A nanobody against a Lactobacillales metal-transporting ATPase

The starting design was a nanobody modelled against what may be a single domain of a Lactobacillales protein, annotated as a lead, cadmium, zinc and mercury transporting ATPase or copper-translocating P-type ATPase. It sat across strands of the target and their adjoining loops, making contact through CDR1, CDR2 and CDR3. Every structure and every judgement about binding here came from computation, with nothing measured by experiment.

Target sequence: MAVFGDLFGKKAQKAEVENGLQKVTVTVDGGYKPETIQLAKGVPAEITFDRKDPSGCLAQVKFKAFDILEDLPLGEKTTIRFTPNQAGKFDYSCGMEMIYGHYTVK

Starting nanobody: EVQLVESGGGLVQPGGSLRLSCAASGRTFALAVMAWFRQAPGQEREFVAGINLISGRILYADSVRGRFTNSRDNSKNTLYLQMNSLRAEDTAVYYCAASETSSFRGMPRPERYDYWGQGTLVTVSS

A model of the two together, with the target as the first chain:
Amino acid sequence: MAVFGDLFGKKAQKAEVENGLQKVTVTVDGGYKPETIQLAKGVPAEITFDRKDPSGCLAQVKFKAFDILEDLPLGEKTTIRFTPNQAGKFDYSCGMEMIYGHYTVK
Amino acid sequence: EVQLVESGGGLVQPGGSLRLSCAASGRTFALAVMAWFRQAPGQEREFVAGINLISGRILYADSVRGRFTNSRDNSKNTLYLQMNSLRAEDTAVYYCAASETSSFRGMPRPERYDYWGQGTLVTVSS
């Protein structure tokens, strides 16, 4: 009866906390995978983007909330850092704001 | 929070060398970028060199490339600026800055930095 609880939405991948930092890797291939990540409030976050997709839109990632615009070289891993200090649901995007990823802060 | 204290400034002749230090204390584990800026009289604060503490990537202003070297001592949370082949136009107050937010494109922008030291004066004069 309750075998499948709330499995029906995409579950946010929880960042792994290690030595006061929270870490997660996002594969960039036709979009962001996982599309949604969960971050803890007040803990510095390290998000590593592993870009595998040659699309020009995905050549940059943008976090408007932190005024971040960062190049993602093809075939390389690029790590950004920020500290999420407000709980809620937030978006980030490719440089052209056409492809979106999401993060929640709890 | 984070406190930054610069040292090593002084008077030096053209062609000489100086090594600046910036000691960081407090919540230093939260820092993602550290950088040196400088400000000459009547000018805006100018980026000199910066380091991404996560990747180790270093960016230099064109005016100092090849003459200045950024480095750090992780065991002491200290950023160094080795300045060689000094010129009169290098005369300025040098500031250490740090940010909890990483951005390579934002590294030269002073408004992106959360923490600043009080500065150390470097005078290059014959």

Residues are numbered sequentially along each chain, without an antibody numbering scheme. The binder's Ser102, in CDR3, paired backbone to backbone with the target's Arg81, and residues from CDR1 and CDR2 gathered around the same arginine. Elsewhere CDR3 met an acidic stretch of the target containing Asp67, Glu70 and Asp71.

The first variant carried Leu31Asp in CDR1, where the leucine's backbone had formed a hydrogen bond to the target's Arg81. Predicted affinity decreased sharply, and the starting design was retained. The variant could not be placed reliably on the target. An aspartate might seem a natural partner for a nearby arginine, but a carboxylate is costly to strip of water and may not have been positioned to recover that cost.

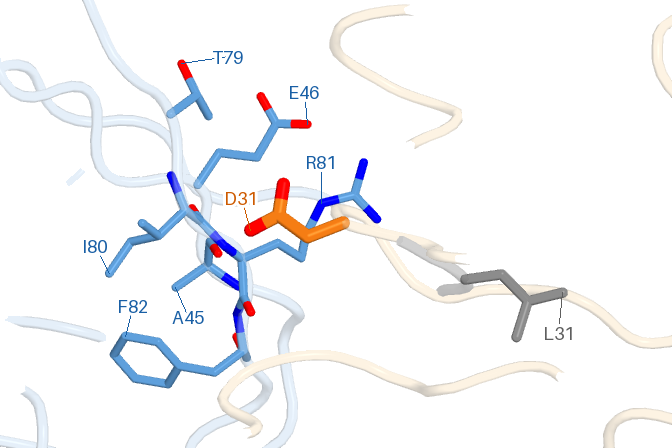
Leu31Asp laid onto the earlier design's pose, with the old side chain in gray, the new one in orange and target residues, including Glu46, Thr79 and Arg81, in blue. Each close-up shows one of several predicted models, with close polar atoms joined by dashes; the discussion ignores those that don't recur across predictions.

The swap Phe29Tyr added a hydroxyl to a CDR1 residue that rested against the target's Gly20 and hydrogen-bonded to Arg81 through its backbone. This variant ranked better and became the best design so far. The tyrosine lay against the target's Pro44 as well as Gly20, although the backbone bond was not seen. Aromatic rings pack well on proline, which may have helped.

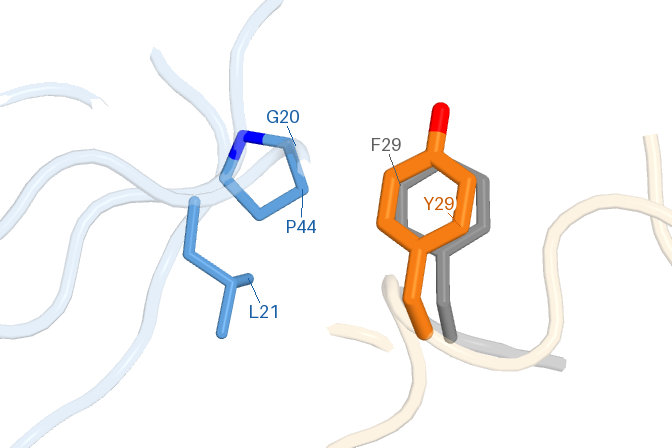
Phe29Tyr beside the target's Gly20, Leu21 and Pro44.

With Tyr29 in place, Arg27Tyr replaced a CDR1 arginine that only brushed the target's Gly42 and Pro44. By the model, the result was far less likely to bind, and it was dropped. No dependable pose emerged, and the arginine's faint contacts did not explain so large a loss.

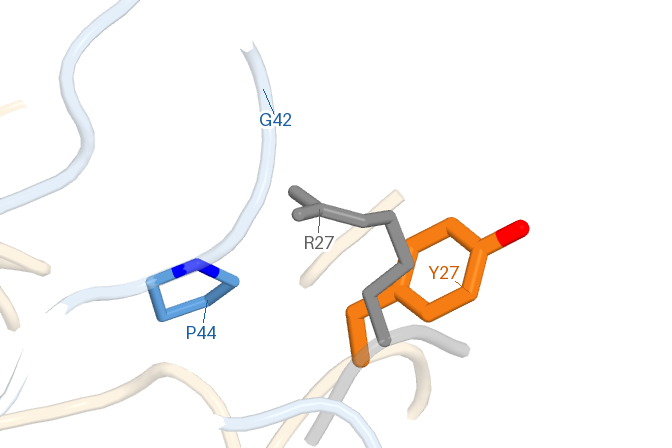
Arg27Tyr near the target's Gly42 and Pro44.

Leu31Val shortened the CDR1 leucine whose backbone had bonded to the target's Arg81. Predicted affinity increased, and the swap was carried forward with Tyr29. The valine made only glancing contact with Arg81, so no new interaction accounted for the gain. A compact, branched hydrophobic side chain may have supported the loop's shape better.

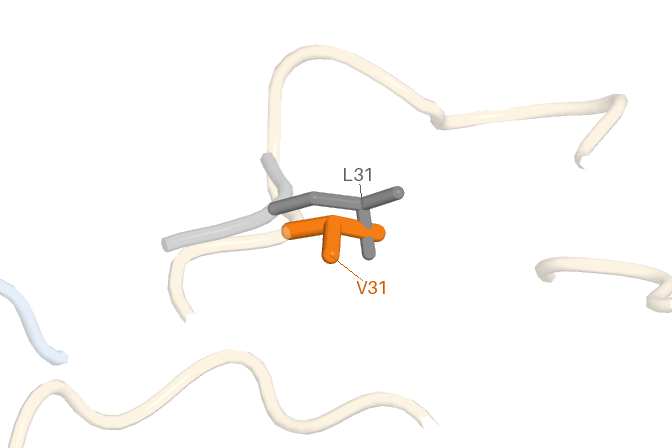
Leu31Val, with no target residue close enough to be drawn.

In CDR3, Ser102Tyr put an aromatic ring in place of the serine that lay against the target's Arg81 and hydrogen-bonded to its backbone. The variant was expected to be a much weaker binder and was set aside. The model found no convincing arrangement for the complex. Paired backbones sit close together, and there was probably too little room for the ring.

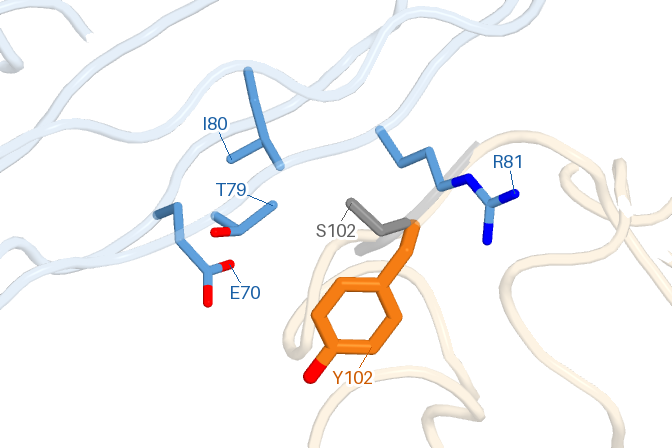
Ser102Tyr among the target's Glu70, Thr79, Ile80 and Arg81.

Further along CDR3, Phe104Glu exchanged a phenylalanine whose backbone hydrogen-bonded to the target's Glu70. It ranked better, so the best design so far now held Tyr29, Val31 and Glu104. The glutamate itself kept no stable contact with the target, but its neighbours gained some. The binder's Thr101 reached the target's Phe66, Ser103 bonded to the backbone of the target's Asp67, and Arg105 formed a salt bridge with that aspartate, while the binder's Arg112 lost its bond to the Asp67 backbone. The benefit seemed to be indirect, arising from a resettling of the loop.

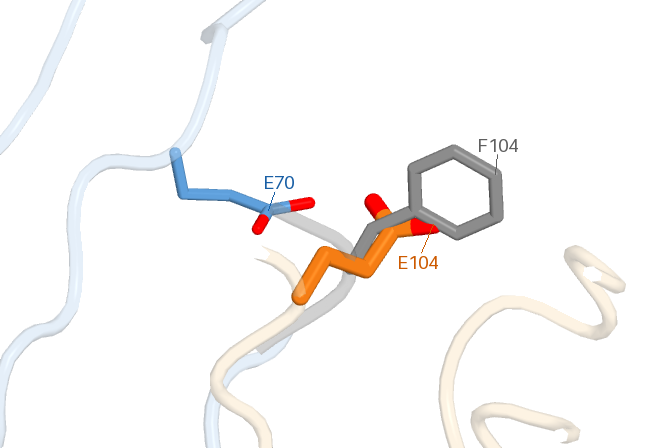
Phe104Glu beside the target's Glu70.

Ala30Pro altered a CDR1 alanine that grazed the target's Pro44 and Arg81. A large decrease in predicted affinity followed, and the alanine stayed. The proline's backbone bonded to Arg81, but that of the binder's Tyr29, which had regained this bond in the best design so far, no longer did. The binder's Glu100 also traded its hydrogen bond to the target's Thr83 for a salt bridge with Arg81. Proline restricts the backbone and may have forced a poorer arrangement despite the new contacts.

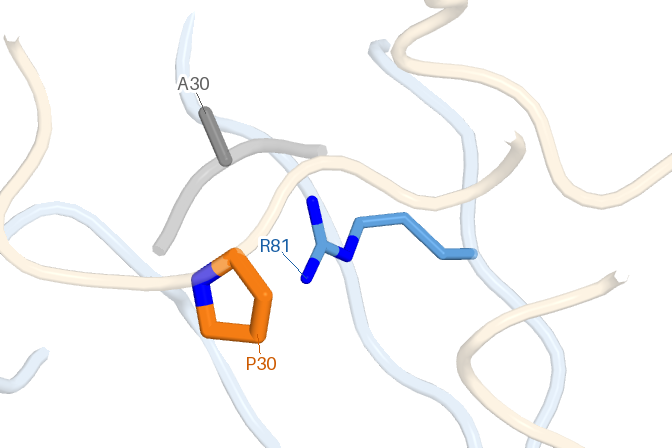
Ala30Pro near the target's Arg81, with the old binder laid onto the new pose.

Tyr29Phe restored the original residue where the tyrosine touched the target's Gly20 and Pro44 and bonded through its backbone to Arg81. Predicted affinity was essentially unchanged, and Tyr29 was retained. Phenylalanine made the same contacts and also touched the target's Leu21. In this background the hydroxyl appeared dispensable, a reminder that the value of a swap can depend on the rest of the sequence.

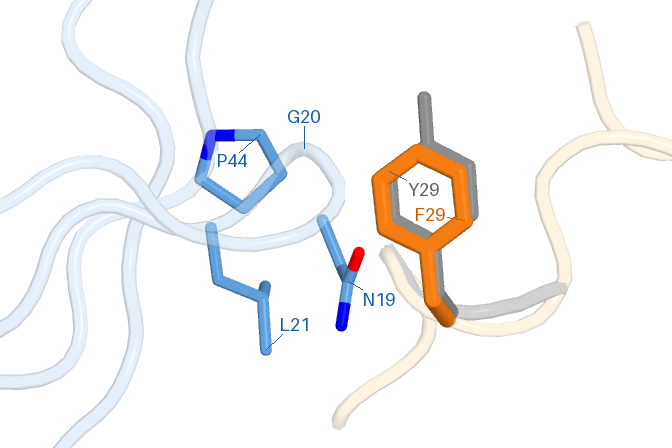
Tyr29Phe with the target's Asn19, Gly20, Leu21 and Pro44.

Gly106Tyr gave a large side chain to a CDR3 position that had scarcely reached the target's Asp67. The variant ranked worse and was not kept. The tyrosine pressed against Asp67, but the binder's Arg109 lost the salt bridge it had been making there, and Thr101 came away from the target's Phe66. The added bulk probably displaced more useful interactions than it supplied.

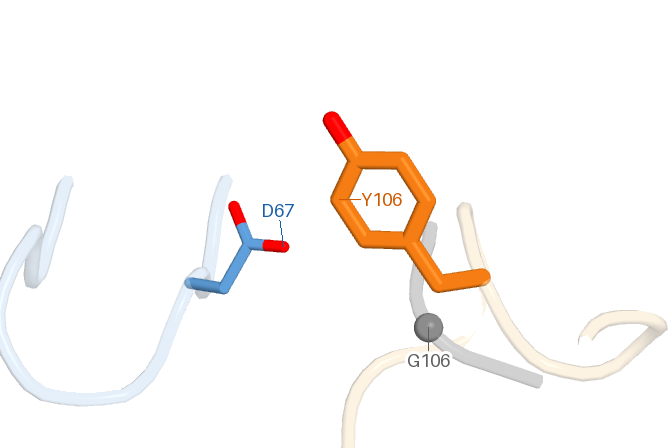
Gly106Tyr beside the target's Asp67.

Ser102Asn placed a somewhat larger polar residue at the serine paired with the target's Arg81. The model judged this variant less likely to bind, so serine remained. Asparagine preserved the backbone pairing and added a bond to the backbone of the target's Thr79 and packing against Ile80, while the backbone of the binder's Glu104 bonded to the target's Glu70. However, the binder's Thr101 lost the target's Phe66. Making room for asparagine may have shifted the loop unfavorably.

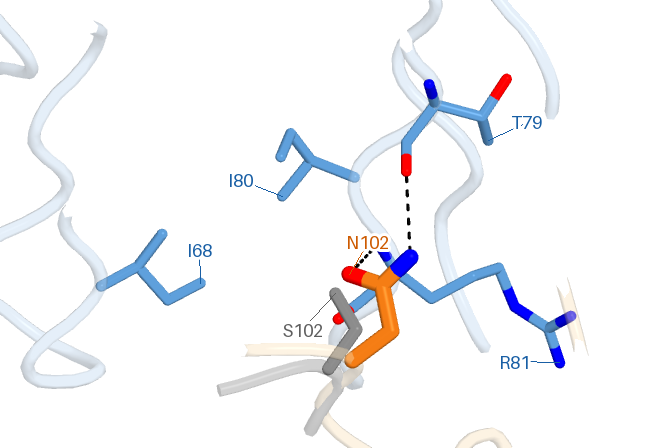
Ser102Asn among the target's Ile68, Thr79, Ile80 and Arg81.

The CDR3 arginine replaced in Arg105Phe had formed a salt bridge with the target's Asp67 and leaned on Leu69. Predicted affinity decreased, and the swap was discarded. Phenylalanine kept the contact with Leu69 but had no charge to offer Asp67, suggesting that hydrophobic packing was only part of the arginine's contribution.

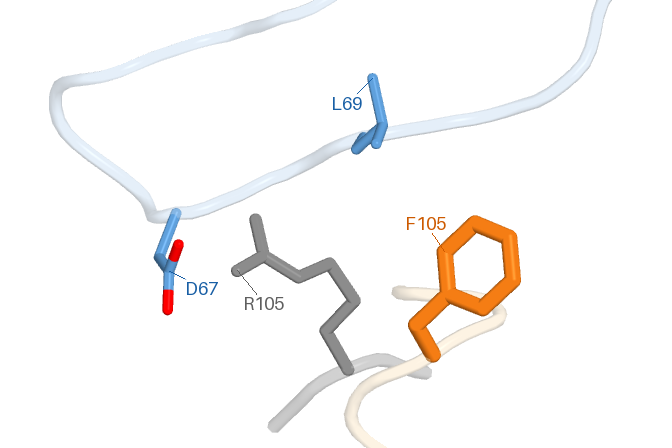
Arg105Phe with the target's Asp67 and Leu69.

Back in CDR1, Val31Glu changed the valine that lightly touched the target's Arg81. This variant ranked far worse than the best design so far, which kept its valine. The glutamate bonded to Arg81 through its backbone and formed no salt bridge. Taken with the aspartate result, this suggested that position 31 suited a hydrophobic residue and could make little use of a negative charge.

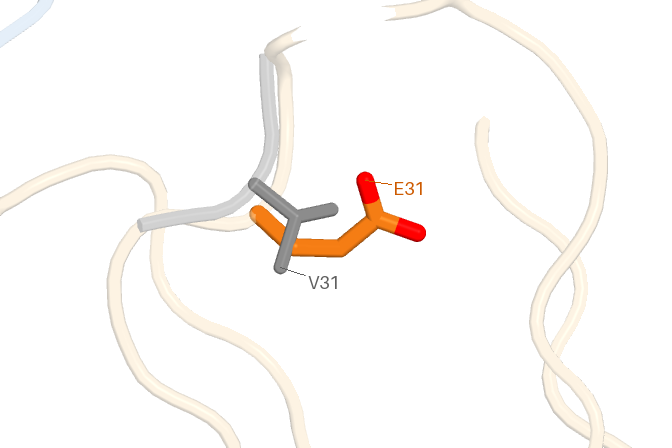
Val31Glu, with no target residue near enough to appear.

Arg109Pro substituted proline for another CDR3 arginine that was salt-bridged to the target's Asp67. A much weaker binder was predicted, and Arg109 stayed. The proline had no lasting contact with the target. The binder's Ser103 moved from Asp67 to the target's Glu70, Ser102 stopped packing against the target's Arg81, and Arg27 gained a bond to the backbone of the target's Gly42. Both the lost charge and the constrained backbone could have contributed, and this swap did not separate them.

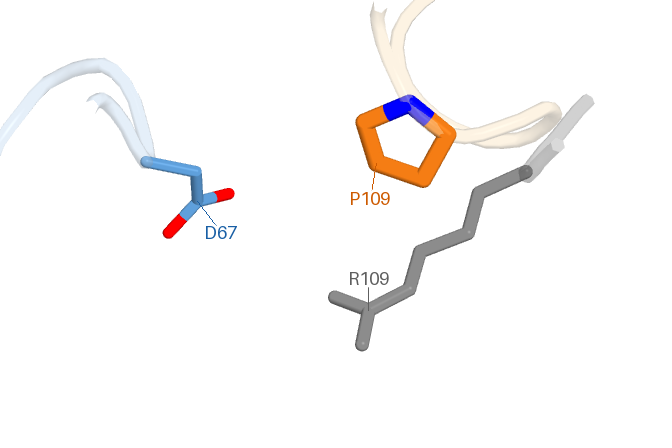
Arg109Pro near the target's Asp67.

Gly106Gln introduced a flexible polar side chain at the CDR3 glycine on the fringe of the target's Asp67. It ranked worse, and glycine was retained. Glutamine lay against Asp67, the binder's Arg105 switched its salt bridge from there to the target's Asp71, and Thr101 lost the target's Phe66. Since tyrosine had also fared poorly, the loop probably depended on glycine's small size or backbone freedom.

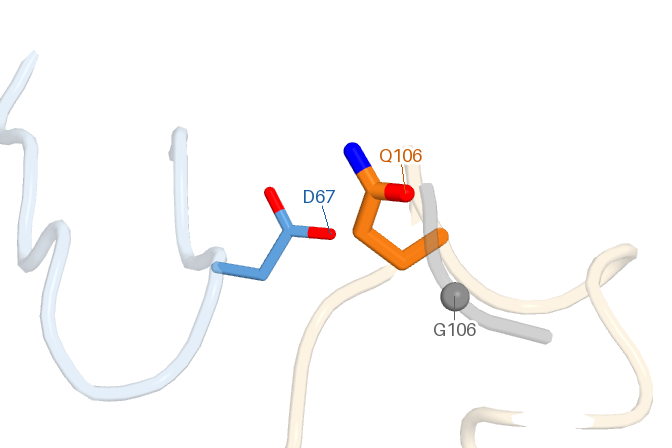
Gly106Gln beside the target's Asp67.

Ala32Gly removed the methyl group of a CDR1 alanine that sat against the target's Arg81. The variant was less likely to bind, by the model, and was not carried forward. Glycine hardly reached the arginine, although the backbone of the binder's Ala30 gained a bond to it. Lost packing or a looser loop could account for the decline.

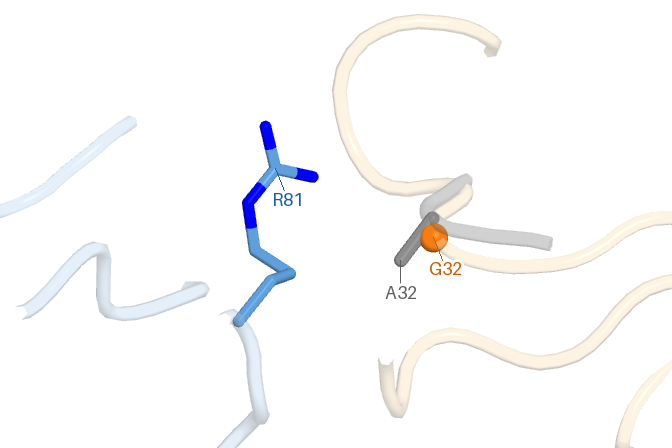
Ala32Gly beside the target's Arg81.

Ser102Thr added a methyl group to the CDR3 serine that packed and hydrogen-bonded against the target's Arg81. Predicted affinity decreased steeply, and the swap was rejected. Threonine reproduced the serine's contacts, yet the binder's Thr101 parted from the target's Phe66, and Arg105 lost its salt bridge to the target's Asp67. A branch so near the backbone may have disturbed the seating of the surrounding loop.

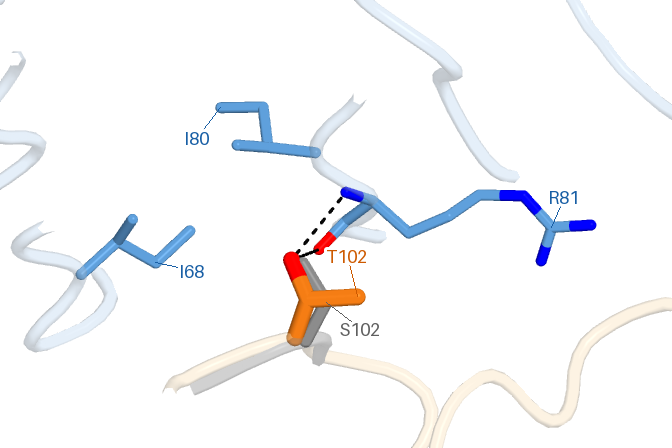
Ser102Thr among the target's Ile68, Ile80 and Arg81.

Arg105His exchanged the CDR3 arginine that paired with the target's Asp67 and touched Leu69. This variant was expected to be a weaker binder, and arginine remained. Histidine hydrogen-bonded to the backbone of Leu69 but made no salt bridge, and the binder's Thr101 again lost the target's Phe66. Being shorter and mostly neutral, it probably shared phenylalanine's inability to satisfy the aspartate.

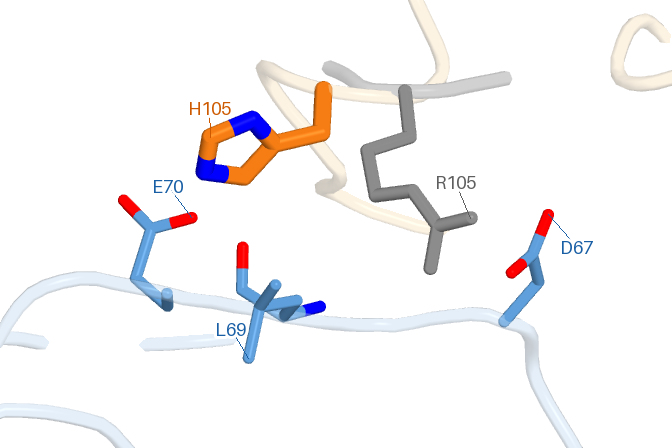
Arg105His with the target's Asp67, Leu69 and Glu70.

The best design overall carried Phe29Tyr, Leu31Val and Phe104Glu. It ranked far better than the starting design, and its interface was predicted with confidence.

Final nanobody: EVQLVESGGGLVQPGGSLRLSCAASGRTYAVAVMAWFRQAPGQEREFVAGINLISGRILYADSVRGRFTNSRDNSKNTLYLQMNSLRAEDTAVYYCAASETSSERGMPRPERYDYWGQGTLVTVSS

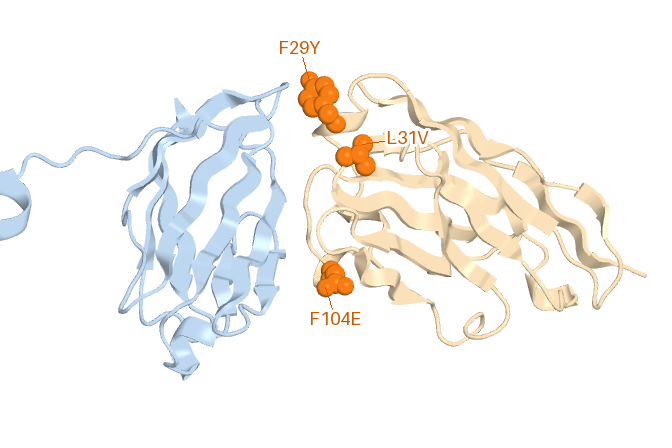
The whole final complex, with the target in pale blue, the binder in pale orange and the side chains that differ from the start as orange spheres.

The predictions favored a binder that surrounded the target's Arg81 with backbone hydrogen bonds and close packing. On the binder, this meant serine at 102, where every larger residue tried ranked worse, alanine at 32, and an aromatic ring at 29, either tyrosine or phenylalanine, lying on the target's Gly20 and Pro44. Around the target's Asp67 they favored positive charge, with the binder's Arg105 and Arg109 forming salt bridges and Ser103 and Arg112 alongside. The binder's Ile54, Arg57, Glu100 and Thr101 also met the target, at Thr79 and Arg81, at Glu70, at Thr83, and at Phe66 and Ile68 respectively, but were never varied.

Positions with little direct contact mattered too, and the model preferred valine at 31, glutamate at 104 and glycine at 106. It disfavored acids at 31, proline at 30 or 109, tyrosine at 27, glycine at 32, neutral replacements at 105, and added bulk at 102 or 106. Several losing swaps gained a local contact while disturbing others, often that between the binder's Thr101 and the target's Phe66, so the predictions favored side chains that left the whole loop well seated.